# Fitting a minibinder to a greasy, charged face of a peptidase

How can a small protein cover an oily surface that is bordered by positive charge? The site on this peptidase mixes tryptophan and aliphatic side chains with arginine and lysine, so a binder must bury hydrocarbon without stranding charged groups away from water.

Target sequence: MSKVYLALYKGRKQIKSPKDIIYRVTDWAIRKATRGEYSHCEIAIRLPDGQFDCYTSSHRDGGVRCKRMELPSDKWDLIELPKPNLTYGRAMKLWRETKGKKYDLSGVLAVKSVFRRLKFRQSPEKWFCSEWCAAVIGFGEPSKYSPADLAAVMKQDQF

Starting binder, 86 residues: MSRLARRLRRFLRDNAPKIDRRENVGSYENGEPKPFDEDDEDYIGAYYLPDEDFWFLVVGGEFYLAEDARSLKRLIRAAIRAAEAA

In silico complex, binder last:
Amino acid sequence: MSKVYLALYKGRKQIKSPKDIIYRVTDWAIRKATRGEYSHCEIAIRLPDGQFDCYTSSHRDGGVRCKRMELPSDKWDLIELPKPNLTYGRAMKLWRETKGKKYDLSGVLAVKSVFRRLKFRQSPEKWFCSEWCAAVIGFGEPSKYSPADLAAVMKQDQF
Amino acid sequence: MSRLARRLRRFLRDNAPKIDRRENVGSYENGEPKPFDEDDEDYIGAYYLPDEDFWFLVVGGEFYLAEDARSLKRLIRAAIRAAEAA
């Protein structure tokens, strides 16, 4: 049985192209708008070689996708999730239902807004990272959770 | 005139045609594109996000959203007026 984690991104990706500037700016905007240290999160399944199969909706990667990553600790905080078989099953189900759907930048920026769901939200077919992860974990209203909210809730549940 | 207002006026003057064409515009240093630094109070940039269909404006450690080029320019002009009034 593979351990399943919530992986929370606290890093700053190196700018190597003009598009990287945009993603550095939007990562910063997410941290600022959600008042947290995390701009992104993944459901991460540990592999025997120490890498992870990671599932989320990613702005940089164009939406809902799976990606194999190392998750170095200087850029990621990992929280082990309970009930790994159930969590894995939920992740695979949501993955099959949502793979290829677009990222919801306006949604994640609006999580802390007094007027959530402002006019800039376009489609229920879009997902932001912590919404996707919250749905896998089993929260009833996934779109209300930022990466920082998930970090706070899941850290408290470990104790 | 405040330093911020002068920089915003110059930014708008220099980049308005590019904004109309949905071209992303940022800050430069020594003729080279300057990387975004969240601690850089002097950074100004405007980015059109085609999947979201809106503009992202970065000014002095803050960000703002605008629905289109006209709204973005109006937002920049309002920021200029606010900076001059302070």

All structures and binding outcomes here come from computer prediction, not from experiment. Each trial mutates the incumbent, the best design so far, and is compared with it. Mutations always refer to the binder.

## 1. What happens with E62R, F63A and L65A?

Predicted affinity is far lower, and no reliable complex emerges. In the starting binder's third strand, Glu62 forms a salt bridge with target Lys32, while Phe63 lies against target Trp28, Ala29 and Lys32. Reversing that charge and removing the ring could each be costly.

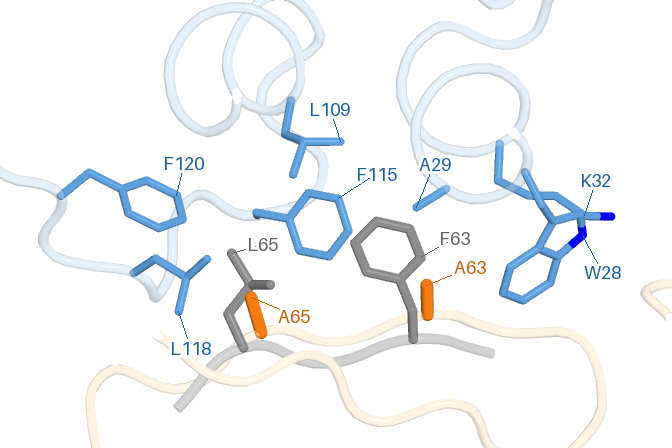
F63A and L65A near target Trp28, Ala29, Lys32 and Leu109, with old side chains gray, new ones orange and the target's residues blue. The close-ups each come from a single predicted structure, whose polar contacts are dashed; the text counts only contacts that most of the models share.

## 2. How do Y47V and V58I fare?

Predicted affinity is higher, and this design becomes the incumbent. In the first strand, Tyr47 touched target Ile21, Ile22 and Val25; valine keeps only Ile22. In the second, Ile58 covers target Val25 and Trp28 as valine did. Binder Glu38 gains a salt bridge to target Arg24 and binder Leu49 reaches target Thr26, so the pair may let the binder settle more snugly.

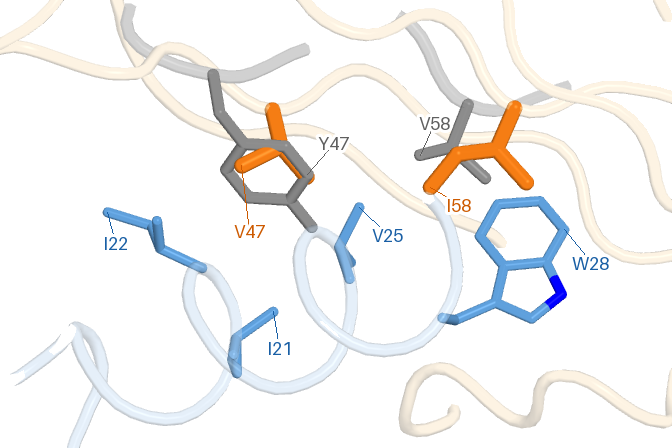
Y47V and V58I beside target Ile21, Ile22, Val25 and Trp28.

## 3. What follows from R13D, L49D and L65A?

Predicted affinity is lower. Helical position 13 has no lasting target contact either way. Asp49 trades leucine's contact with target Thr26 for a hydrogen bond to target His59, which binder Glu52 loses. Ala65 gives up target Phe120, and binder Phe56 loses target Thr26 and Leu105. New contacts with target Leu109 and Lys112 apparently cannot compensate.

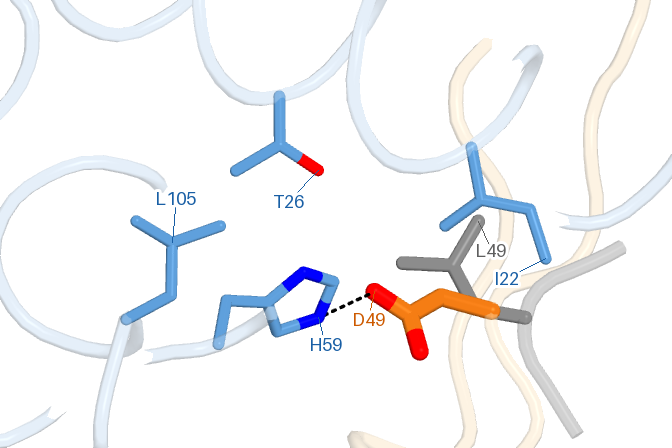
L49D near target Ile22, Thr26 and His59.

## 4. What about Y48F, E52S and F56R?

Predicted affinity is far lower, with no dependable pose. Tyr48 only grazed the target, but Glu52, in a loop, hydrogen-bonded to target His59. Phe56, in the second strand, rested on target Val25, Thr26, Ala29 and Leu105. Burying arginine in that largely nonpolar patch is a plausible penalty.

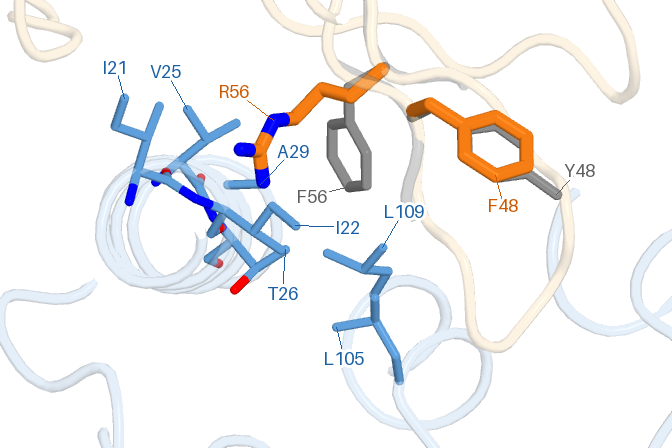
F56R and Y48F overlaid on the earlier pose, near target Ile22, Val25, Thr26, Ala29 and Leu105.

## 5. Where do E38D and L65F lead?

They lead to lower predicted affinity. The shorter Asp38 keeps the loop's salt bridges to target Arg12, Arg24 and Arg31 but stops packing against Arg12. Phe65 leaves target Phe120 for Leu109 and Leu118, and binder Phe56 loses target Leu105. With those bridges intact, altered packing seems the likelier cause.

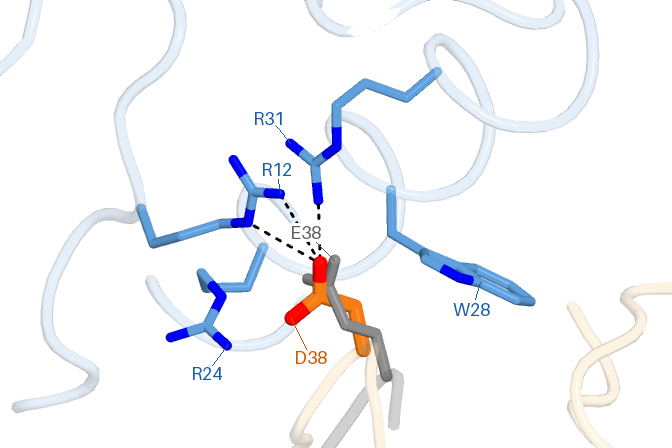
E38D among target Arg12, Arg24, Trp28 and Arg31.

## 6. What do E52R, G61K and L65R do?

Predicted affinity is far lower, and the binder's placement is uncertain. Previously, Glu52 bonded to target His59, the Gly61 backbone bonded to target Lys32, and Leu65 touched target Phe120. Three new positive charges may be repelled by this already cationic face.

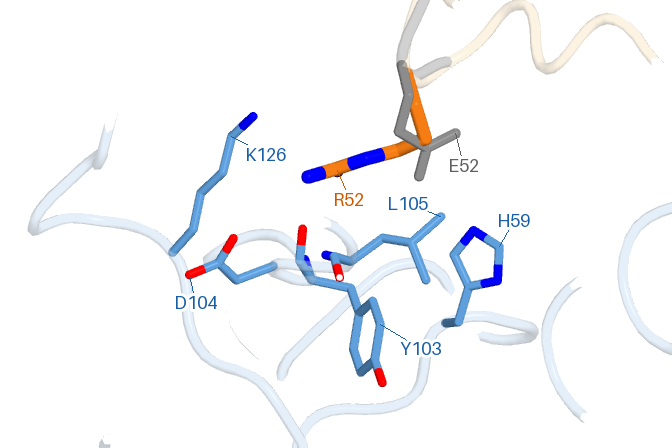
E52R superimposed on the earlier pose, near target His59 and Leu105.

## 7. How does the design respond to F36D, E38K and I58V?

Its predicted affinity is far lower, without a credible complex. Phe36, in a loop, covered target Arg24, Val25 and Trp28, a job ill suited to aspartate. Lys38 replaces the partner of three target arginines with a like charge. These probably matter more than restoring the original Val58.

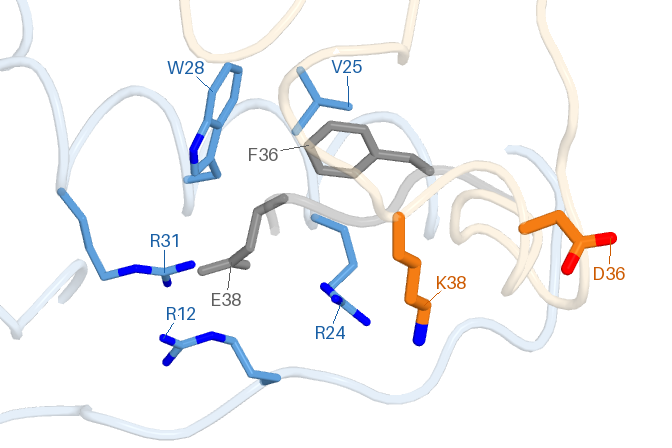
E38K and F36D laid onto the earlier pose, beside target Arg12, Arg24, Trp28 and Arg31.

## 8. What comes of F54M, E62D and L65V?

Predicted affinity is higher, making this the new incumbent. Met54 skims target Ser106 where phenylalanine skimmed Leu105. Asp62 rests against target Lys32 without the former salt bridge, and Val65 only brushes target Phe120. Binder Phe63 gains target Leu109 and binder Glu52 packs against target His59, but other contacts disappear. The contacts do not clearly explain the gain.

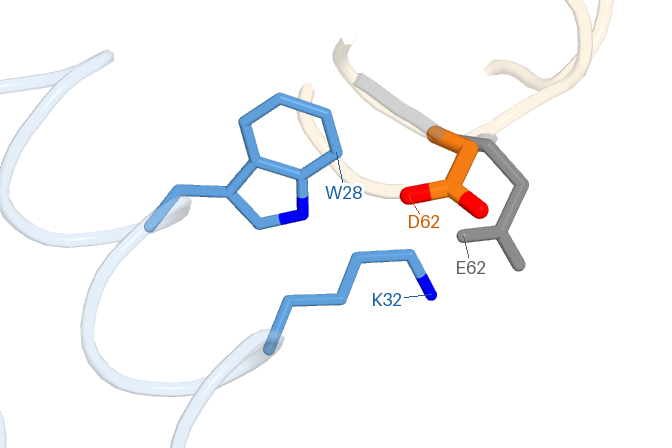
E62D beside target Trp28 and Lys32.

## 9. What is the effect of E38T, E52S and F63L?

Predicted affinity is far lower, and no trustworthy pose results. Thr38 cannot form salt bridges with the target's arginines, and Ser52 may be too short to reach target His59. Leu63 replaces a ring that spanned target Trp28, Ala29, Lys32, Ala33, Leu109 and Arg116. Any of these could contribute.

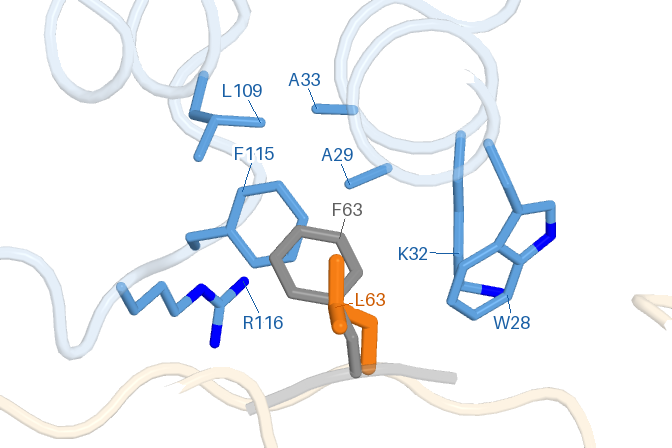
F63L near target Trp28, Ala29, Lys32, Leu109 and Arg116.

## 10. How do V47F, Y48E and V65L turn out?

They give far lower predicted affinity. Phe47 meets target Ile21 and Val25 instead of Ile22, and Glu48 has no stable target contact. Leu65 gains packing on target Leu109 and Phe120 and a backbone hydrogen bond to target Lys119. However, binder Leu49 loses target Thr26 and binder Glu52 loses its bond to target His59, suggesting a shifted fit.

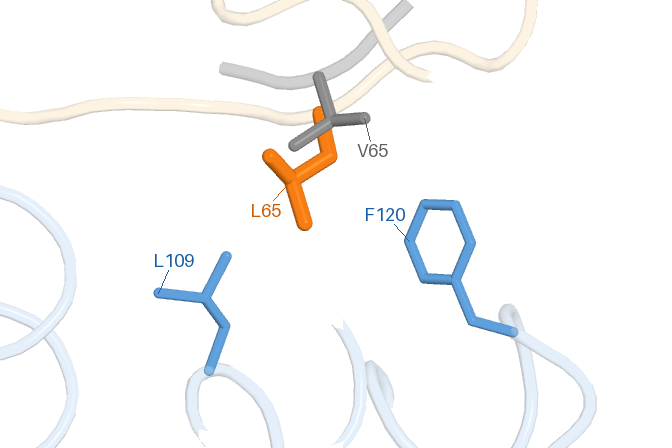
V65L beside target Leu109 and Phe120.

## 11. What happens with V47W and D62G?

Predicted affinity is far lower. Trp47 also exchanges target Ile22 for Ile21 and Val25, while binder Phe56 loses target Thr26. Gly62 gives up target Lys32 and may loosen its strand, though bulk at position 47 could equally be responsible.

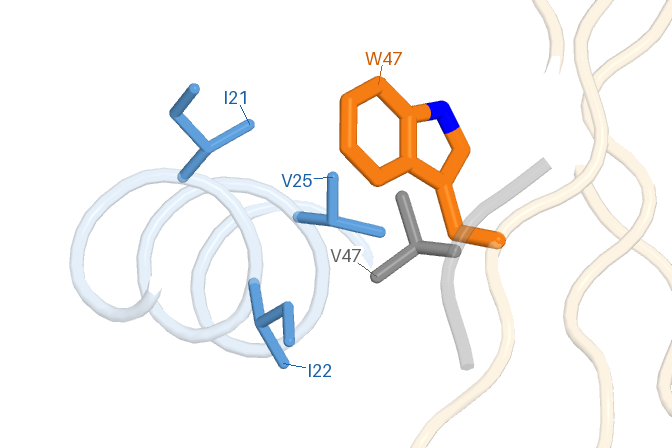
V47W against target Ile21, Ile22 and Val25.

## 12. What about D62R and F63A?

Predicted affinity is far lower for this pair. Arg62 loses contact with target Lys32, and Ala63 retains only target Trp28 from the ring's broad footprint. The backbone bond from binder Gly61 to target Lys32 also goes. Charge repulsion and lost packing may together loosen this region.

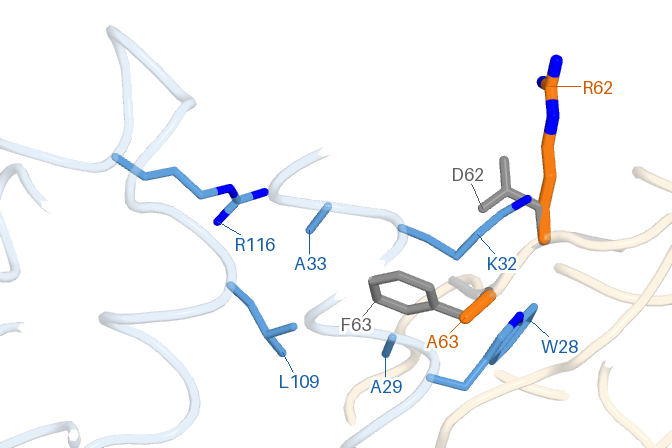
F63A and D62R near target Trp28, Ala29, Lys32 and Leu109.

## 13. Where do E38W, F56W and F63Y lead?

The result is far lower predicted affinity and no convincing pose. Trp38 removes the charge that paired with three target arginines. Trp56 adds bulk where phenylalanine met target Thr26, Ala29 and Leu109, and Tyr63 adds a hydroxyl. Whether the larger rings alone would be tolerated remains unknown.

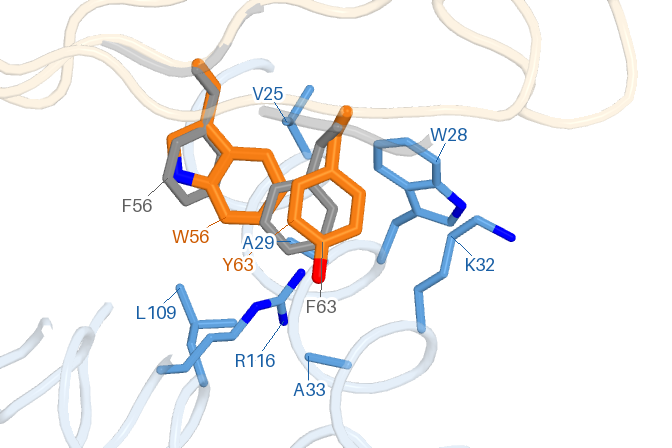
F63Y and F56W overlaid on the earlier pose, near target Trp28, Ala29, Lys32 and Leu109.

## 14. How do F36M and F56N fare?

Predicted affinity is far lower, with the pose unresolved. Flexible methionine replaces the ring over target Val25 and Trp28, and polar asparagine replaces the ring over target Thr26, Ala29 and Leu109. The target's helix probably loses much of its nonpolar cover.

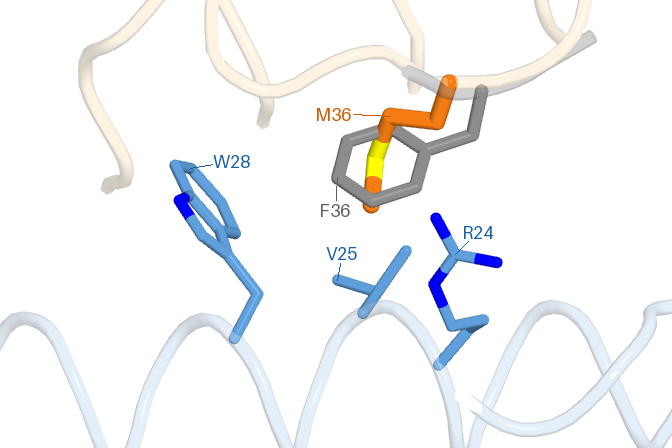
F36M superimposed on the earlier pose, beside target Arg24, Val25 and Trp28.

## 15. What follows from G61W, D62Y and F63M?

Far lower predicted affinity follows, with no reliable placement. All three original residues touched target Lys32. Tryptophan may distort the loop where glycine made its backbone bond, tyrosine removes a complementary charge, and methionine lacks phenylalanine's flat face.

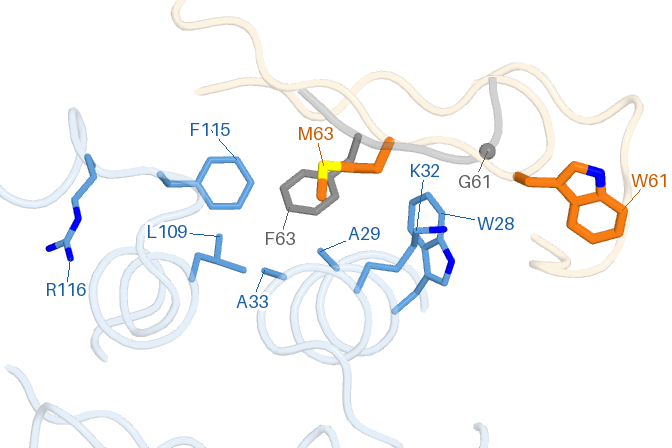
F63M and G61W near target Trp28, Ala29, Lys32 and Arg116.

## 16. What do M54Q, D62R and F63E do?

Predicted affinity is far lower. Gln54 gains a hydrogen bond to the backbone of target Lys119 and contact with target Phe120. Yet Arg62 loses target Lys32 and Glu63 keeps only target Trp28. An acid seems a poor substitute for the ring, even with target Lys32 and Arg116 nearby.

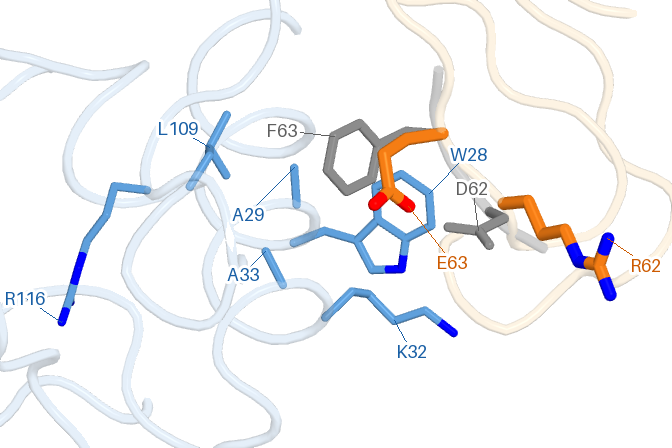
F63E and D62R near target Trp28, Lys32 and Arg116.

## 17. What comes of V47L and F63V?

Predicted affinity is far lower. Leu47 moves from target Ile22 to Ile21 and Val25, and binder Leu49 loses target Thr26. Val63 reaches only target Trp28 and Ala29, although binder Asp62 gains a salt bridge with target Lys32. Both mutations stay hydrophobic, suggesting that size and shape matter too.

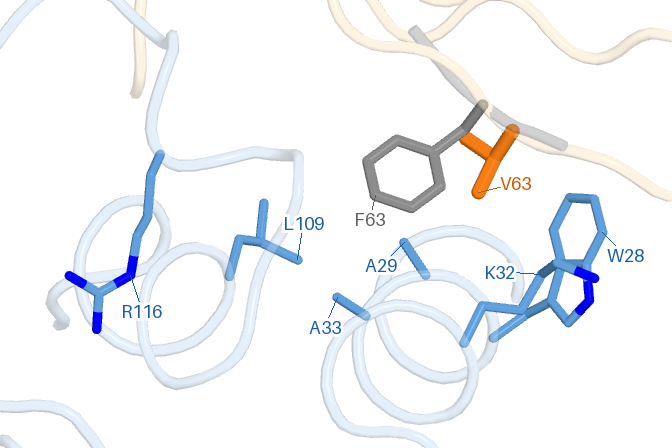
F63V beside target Trp28, Ala29, Lys32 and Leu109.

## What does this target want from a binder?

The best design is that of trial 8, carrying Y47V, F54M, V58I, E62D and L65V. Its predicted affinity is far higher than the starting binder's, and its modelled interface is confident.

Final sequence: MSRLARRLRRFLRDNAPKIDRRENVGSYENGEPKPFDEDDEDYIGAVYLPDEDMWFLIVGGDFYVAEDARSLKRLIRAAIRAAEAA

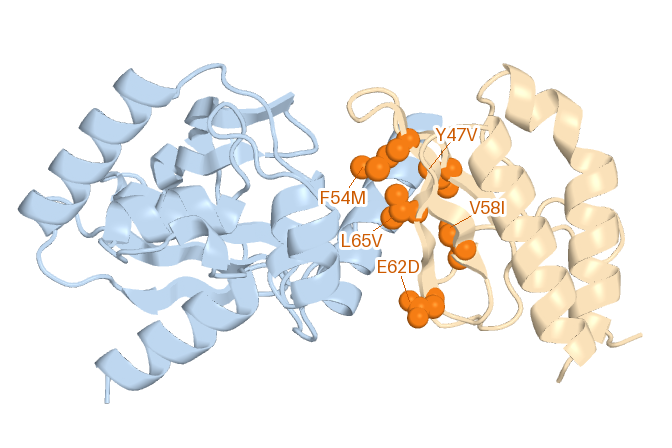
The final complex, with the target pale blue, the binder pale orange and side chains that differ from the start as orange spheres.

The predictions favor hydrophobic cover along the target helix bearing Val25, Trp28 and Ala29, supplied by phenylalanines at binder positions 36, 56 and 63 and isoleucine at 58. Beside these, they favor a compact valine at 47 against target Ile22, and leucine at 49 against target Thr26.

Around that core, they favor binder Glu38 among target Arg12, Arg24 and Arg31, binder Glu52 at target His59, and binder Gly61 and Asp62 at target Lys32. They disfavor positive charge at these positions, side chains larger than valine at 47, and replacing the three phenylalanines. Because every trial combines mutations, these preferences are inferred from patterns rather than isolated one by one.